Scientist: The target is a bacterial histidine triad (HIT) protein: MSDETCIFCDIAANKMPAFRIYEDDRTLAFADINPATPGHTLVIPKQHYVNIMELTPGDVAAVHQTVQRVARAIKATLKPEGIMIAQLNGAAAGQVIMHYHVHLIPRNPGDALSAMSWQMKPGDMAQIEKLAAQIASVL

The starting minibinder is: SLSFEEVAEKALSEARKLFEEYKNSKDKELAMKTVAQMILAYIAFKSGKIDNKELEEEIKELIIEFKKNR

Predicted starting complex, target first:
Amino acid sequence: MSDETCIFCDIAANKMPAFRIYEDDRTLAFADINPATPGHTLVIPKQHYVNIMELTPGDVAAVHQTVQRVARAIKATLKPEGIMIAQLNGAAAGQVIMHYHVHLIPRNPGDALSAMSWQMKPGDMAQIEKLAAQIASVL
Amino acid sequence: SLSFEEVAEKALSEARKLFEEYKNSKDKELAMKTVAQMILAYIAFKSGKIDNKELEEEIKELIIEFKKNR
Repeated sequence: MSDETCIFCDIAANKMPAFRIYEDDRTLAFADINPATPGHTLVIPKQHYVNIMELTPGDVAAVHQTVQRVARAIKATLKPEGIMIAQLNGAAAGQVIMHYHVHLIPRNPGDALSAMSWQMKPGDMAQIEKLAAQIASVL
Repeated sequence: SLSFEEVAEKALSEARKLFEEYKNSKDKELAMKTVAQMILAYIAFKSGKIDNKELEEEIKELIIEFKKNR
């Protein structure tokens, strides 16, 4: 779907310029123009889907095959100590552009994201068991 | 530190300046710099959940205008 208000649809259709890295029939990889770290890359399906729940199984596979290909290229060229792969679904998870996209973010000690932390604490065992069963029941 | 609204306003202002230079020169580097600032303005505006209708319209109008003049 081509939506004149979707920036990533515009990039995929070559209506908005981008530094393109890889392209096939279904997917596009391009540089994030406001990168979190050097080499920050985005991979998108060319078809417009908002989030992971909307993608067809075929386009899930196509996107993540391109993610793997690009991750290998990042490792071979920039040689980061790690690569963070993140995909956000919904505003509460931090999704801003409502076109499914996967971030590949090269990581090194002391980089711009080093201040991020998880707040970890022991869980409520009864709630954990209940929620696990609830999730499993609709698969 | 700048609020999301201040980031969006600053990015929009810079994008307009770069866009005018781009329209005069059609320089590819200026086009990419304009896009970077437009996207930053859009992301900051949405991330901040900013209640500023005029700012929202200005960001949207610039994106539309850029696509017409690229």

All structures and binding outcomes here are computed, not measured.

The first design makes the replacements Y42L and I43M in the binder's second helix. Y42 rests against target I7 and I97, and I43 against target V96 and I97. What happens?

Colleague: The prediction is essentially unchanged, so the starting design remains the running best. M43 keeps isoleucine's partners, while L42 only grazes I97. This nonpolar patch seems to tolerate other greasy side chains.

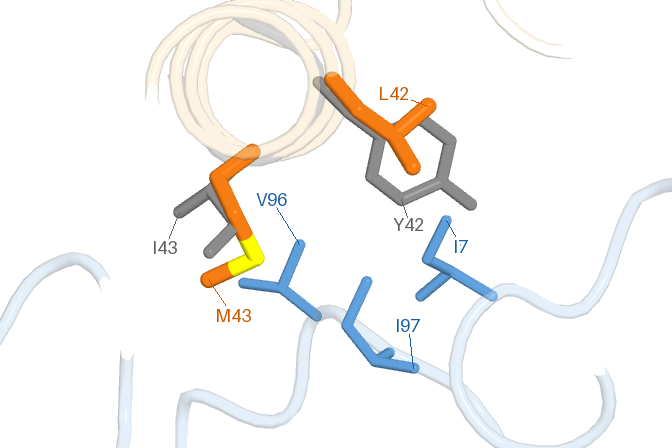
Binder replacements Y42L and I43M near target I7, V96 and I97, with old side chains gray, new ones orange and target residues blue. Each close-up shows one of several predicted models, with close polar atoms joined by dashes; the text follows the consensus of the predictions, so the two can differ.

Scientist: What about A36G with S47Q, on the same helix? A36 touches target I33 and hydrogen-bonds through its backbone to target N34; S47 brushes target V96.

Colleague: Neither a predicted gain nor a loss, and neither is kept. G36 gives up I33 but retains the backbone bond, which needs no side chain. Q47 still just brushes V96.

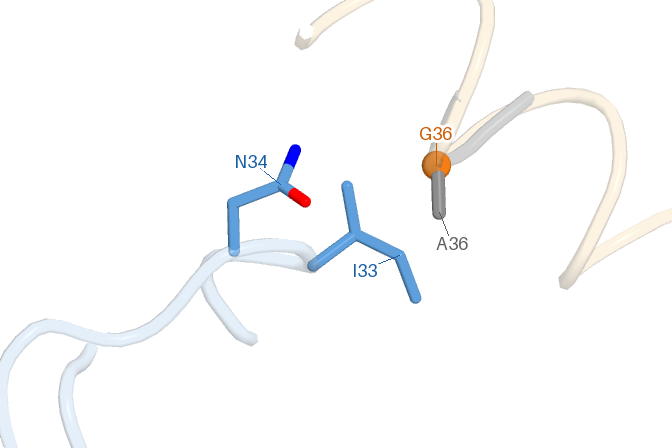
Binder A36G beside target I33 and N34.

Scientist: Suppose A36, beside target I33 and N34, grows instead: A36L, together with M38Q. M38 lies against target M16.

Colleague: That brings a large predicted loss, with no reliable placement of the binder. Leucine may crowd the close backbone approach to N34, or glutamine may suit the nonpolar M16 poorly.

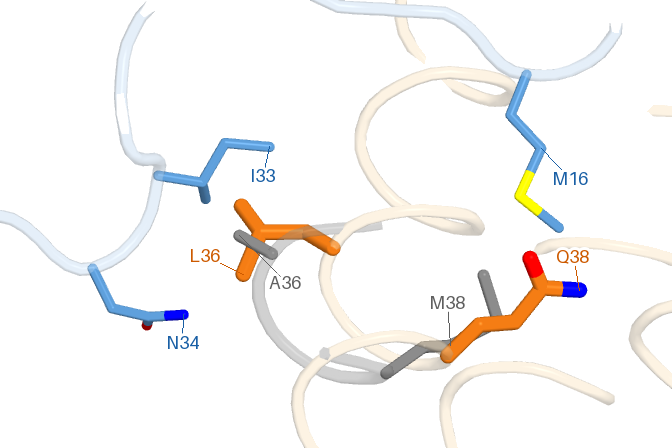
Binder A36L and M38Q with target M16, I33 and N34.

Scientist: And V35F with A36Y? V35 sits against target M16 and P17, next to A36's contact with target I33 and N34.

Colleague: The predicted loss is large, and the complex has no dependable arrangement. Neighboring rings may be too bulky here. Both designs that enlarge A36 suggest limited room, though each includes another replacement.

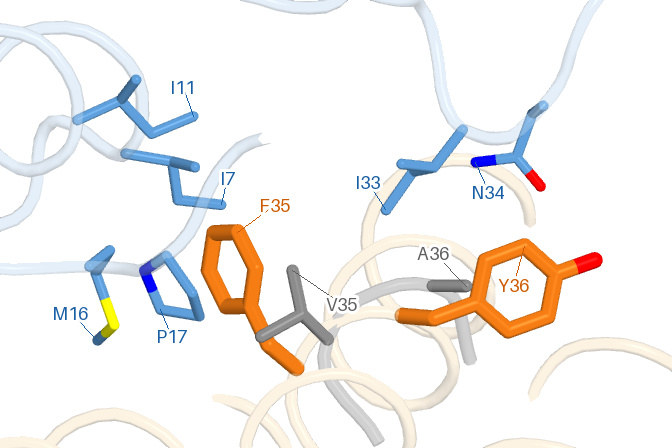
Binder V35F and A36Y among target M16, P17, I33 and N34.

Scientist: Next come I39K and K67E. I39 contacts target I7. K67, in the third helix, forms a salt bridge with target D10, touches M16 and hydrogen-bonds to E4's backbone.

Colleague: Together they cause a large predicted loss, leaving the binding position uncertain. Glutamate would face a like charge at D10, and lysine would bring charge to a nonpolar contact. Either could be responsible.

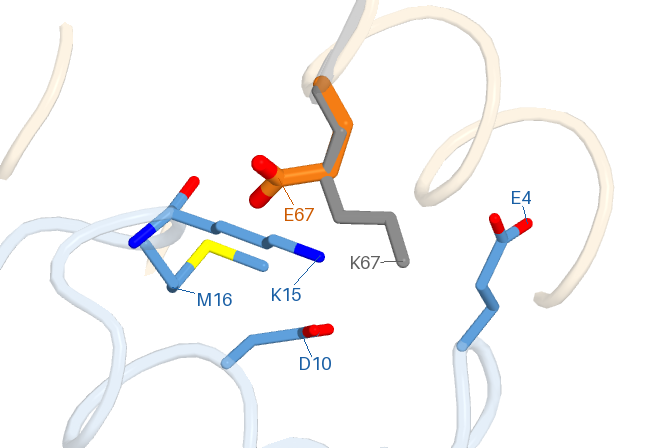
Binder K67E, laid onto the earlier design's pose, near target E4, D10, K15 and M16.

Scientist: How does R70L fare? R70, in the binder's tail, leans on target K15 and hydrogen-bonds to its backbone.

Colleague: It gives a predicted gain and becomes the running best. L70 leaves K15 for target P17. Covering the proline ring probably pays more than an exposed hydrogen bond, and removing a positive charge near lysine may help.

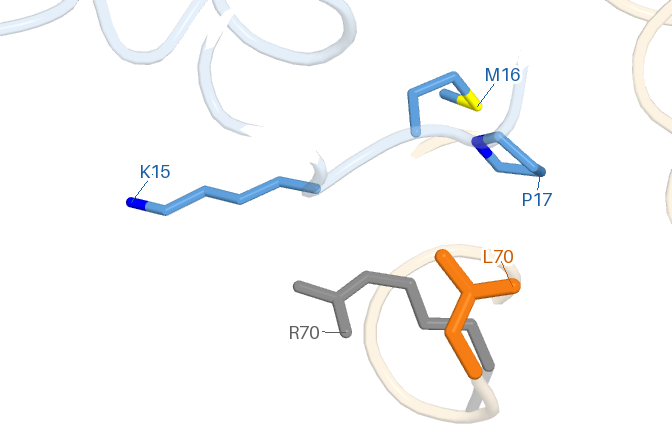
Binder R70L beside target K15, M16 and P17.

Scientist: Carrying L70 forward, what do M32A and L40G do in the second helix? M32 spans target P17, A18 and F19; L40 skims target N34.

Colleague: They produce a large predicted loss, without a credible docked structure. Alanine lacks methionine's reach across that patch, and glycine may loosen the helix; their effects cannot be separated.

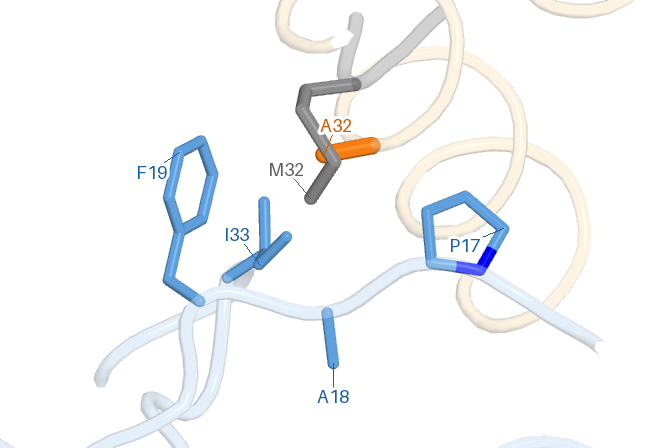
Binder M32A near target P17, A18, F19 and I33.

Scientist: What about F66K alone? This third-helix ring lies against target M16 and P17.

Colleague: A large loss is predicted. K66 holds no lasting contact with the target. Its charged tip presumably prefers water, abandoning the nonpolar surface phenylalanine covers.

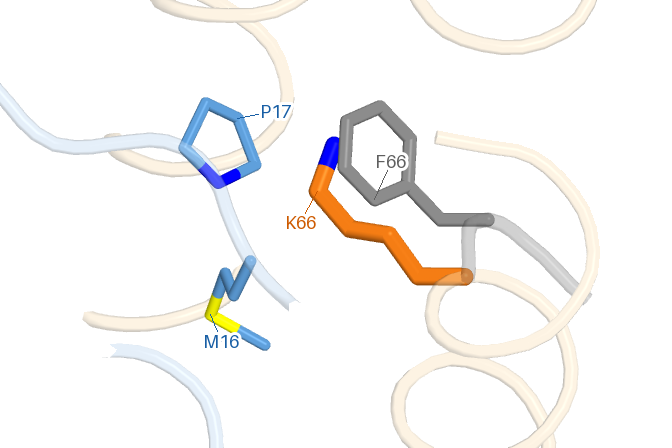
Binder F66K beside target M16 and P17.

Scientist: Now take M32Q with I39R. M32 covers target P17, A18 and F19, and I39 meets target I7.

Colleague: The result is a large predicted loss, and no binding mode is convincing. Both replacements put polar groups against greasy surfaces, where shedding water is likely costly. Neither is isolated.

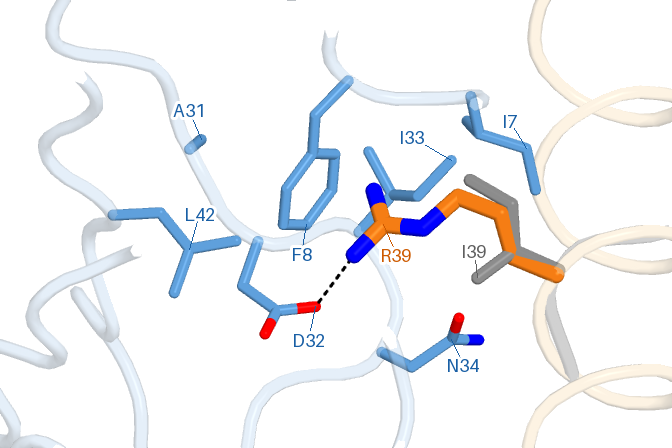
Binder I39R near target I7, F8, D32, I33 and N34.

Scientist: And V35L with I43W? V35 touches target M16 and P17, while I43 now rests on target V96.

Colleague: This pair earns a predicted gain and joins L70 in the running best. L35 reaches target P17 and I33, and W43 stays on V96. Elsewhere, binder Y42 trades I7 for V96 and L70 adds M16, while M38 leaves M16 and F66 leaves P17. Larger nonpolar side chains may fill the interface better, but neither earns the credit alone.

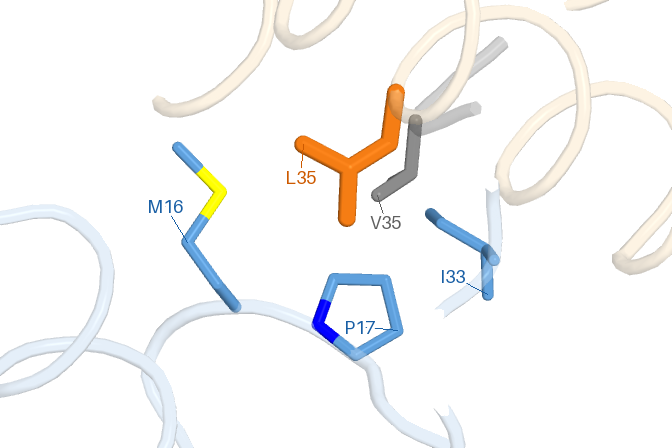
Binder V35L with target M16, P17 and I33.

Scientist: On that design, what does I63F do? I63, in the third helix, makes only glancing contact with target M1, I7 and M16.

Colleague: There is a predicted gain, so F63 enters the running best. It merely grazes M16, so its own contacts don't explain this. Binder I39 now meets target I33, suggesting the ring may adjust how the helices sit.

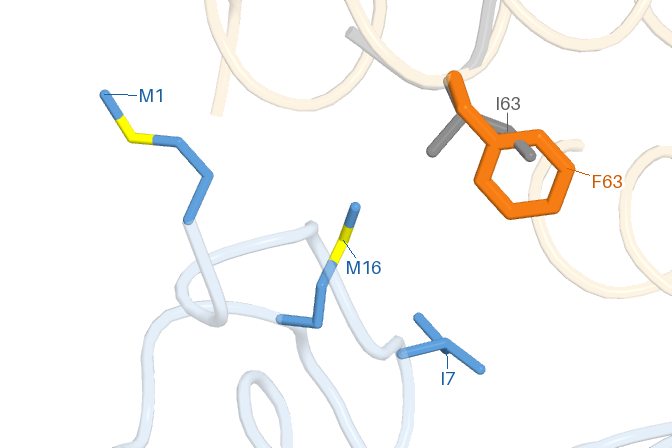
Binder I63F near target M1, I7 and M16.

Scientist: Consider W43Y with K67Y. W43 lies on target V96; K67 pairs with target D10 and touches M16.

Colleague: Those lead to a large predicted loss, with no trustworthy fit to the target. Tyrosine cannot form the salt bridge. Both designs replacing K67 lose heavily, which points to that charge, although the smaller ring at 43 could contribute.

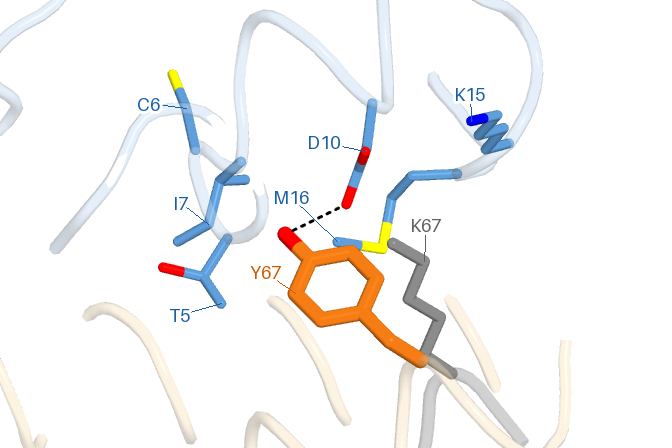
Binder K67Y among target I7, D10, K15 and M16.

Scientist: What of K33R with S47Q, both in the second helix? K33 has no persistent target contact, and S47 just reaches target V96.

Colleague: The prediction holds level, and the running best stands. R33 stays clear of the target. Q47 now settles against V96, but that peripheral contact apparently adds little.

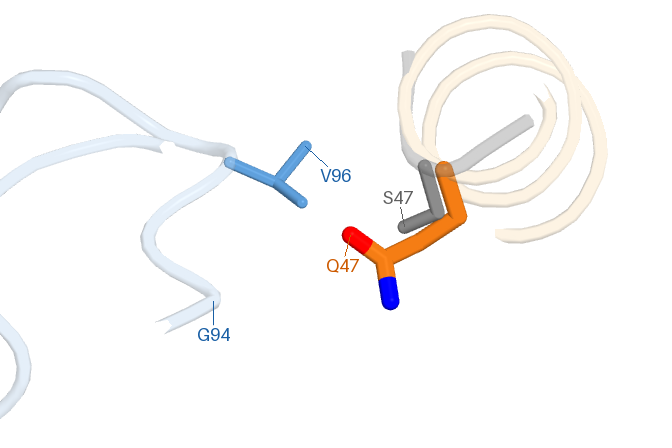
Binder S47Q beside target G94 and V96.

Scientist: What if L70R restores the original arginine? L70 currently covers target M16 and P17.

Colleague: That reversal is a predicted loss, so leucine stays. R70 returns to target K15 and its backbone, and binder F66 regains P17 without making up the difference. This supports the value of nonpolar packing at the tail.

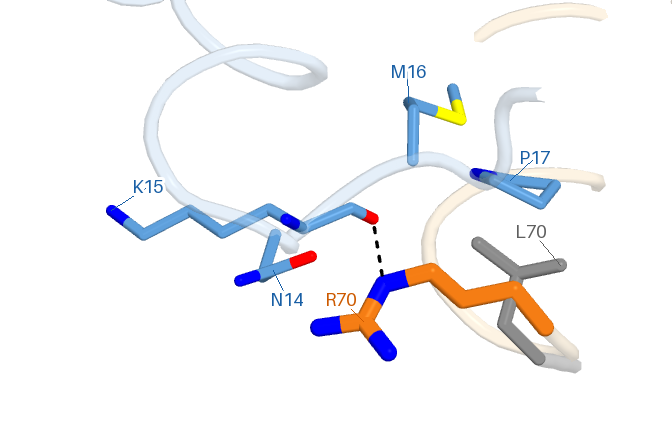
Binder L70R near target N14, K15, M16 and P17.

Scientist: How about L40N? L40 has only slight contact with target N34.

Colleague: It shows a predicted loss and is dropped. N40 skims N34 much as leucine does, and binder F66 picks up P17, so the contacts offer no clear explanation. Asparagine's poor fit to helices is one possibility.

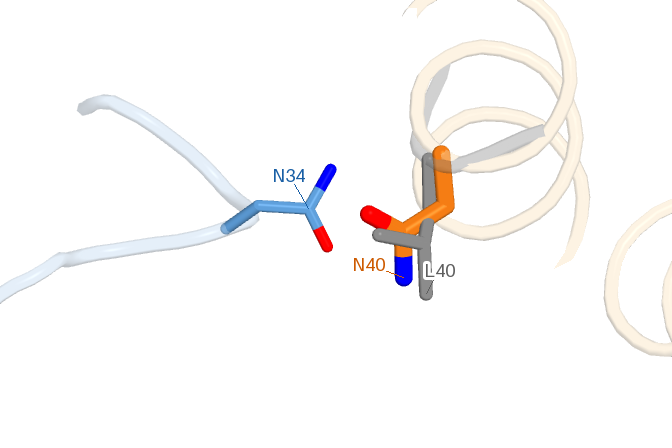
Binder L40N beside target N34.

Scientist: And L40H, at that same light contact with target N34?

Colleague: No real change is predicted, and L40 remains. H40 also skims N34. Since histidine is tolerated, polarity alone seems unlikely to explain asparagine's result; size or helix stability may matter more.

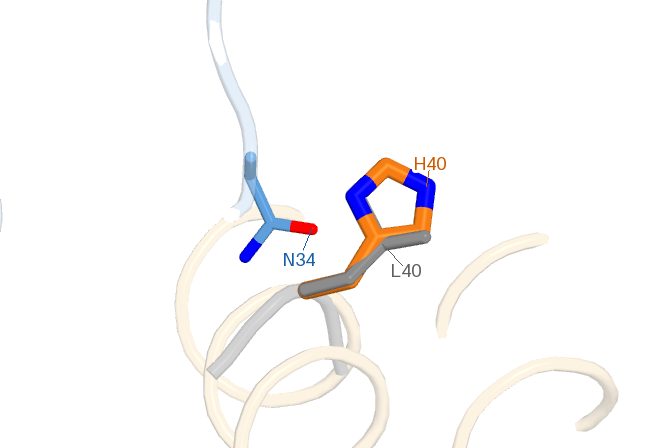
Binder L40H beside target N34.

Scientist: Which design is best overall?

Colleague: The one carrying V35L, I43W, I63F and R70L, a large predicted gain over the start with a confidently modelled interface: SLSFEEVAEKALSEARKLFEEYKNSKDKELAMKTLAQMILAYWAFKSGKIDNKELEEEIKELFIEFKKNL

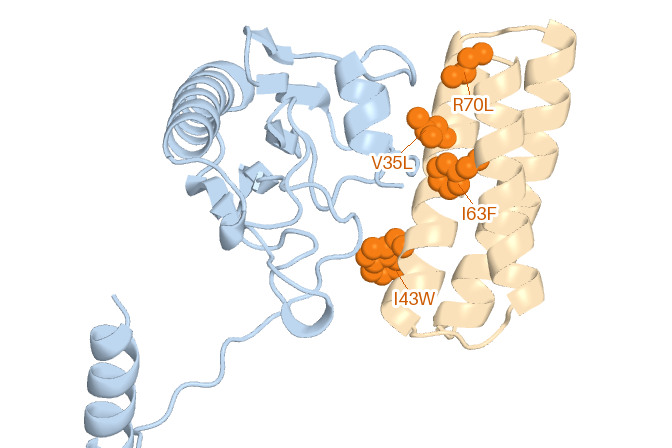
The final complex, with the target pale blue, the binder pale orange and side chains that differ from the start as orange spheres.

Scientist: So what does this target want from a binder?

Colleague: The predictions favor broad nonpolar coverage of its loops. Binder M32 spans target P17, A18, F19 and I33, with L35 on P17 and I33, and I39 on I33. Binder F66 and L70 cover target M16, and L70 also covers P17. Binder Y42, W43 and K46 gather around target V96, though position 42 appears tolerant. Phenylalanine is favored at binder 63, perhaps indirectly.

They also favor a small residue at binder 36, whose backbone bonds to target N34, and a positive side chain at 67 facing target D10. Single replacements argue against lysine at binder 66, arginine at 70 and asparagine at 40. Less certainly, since these come from paired replacements, avoid bulk at 36, a short or polar side chain at 32, charge at 39 and giving up the salt bridge at 67.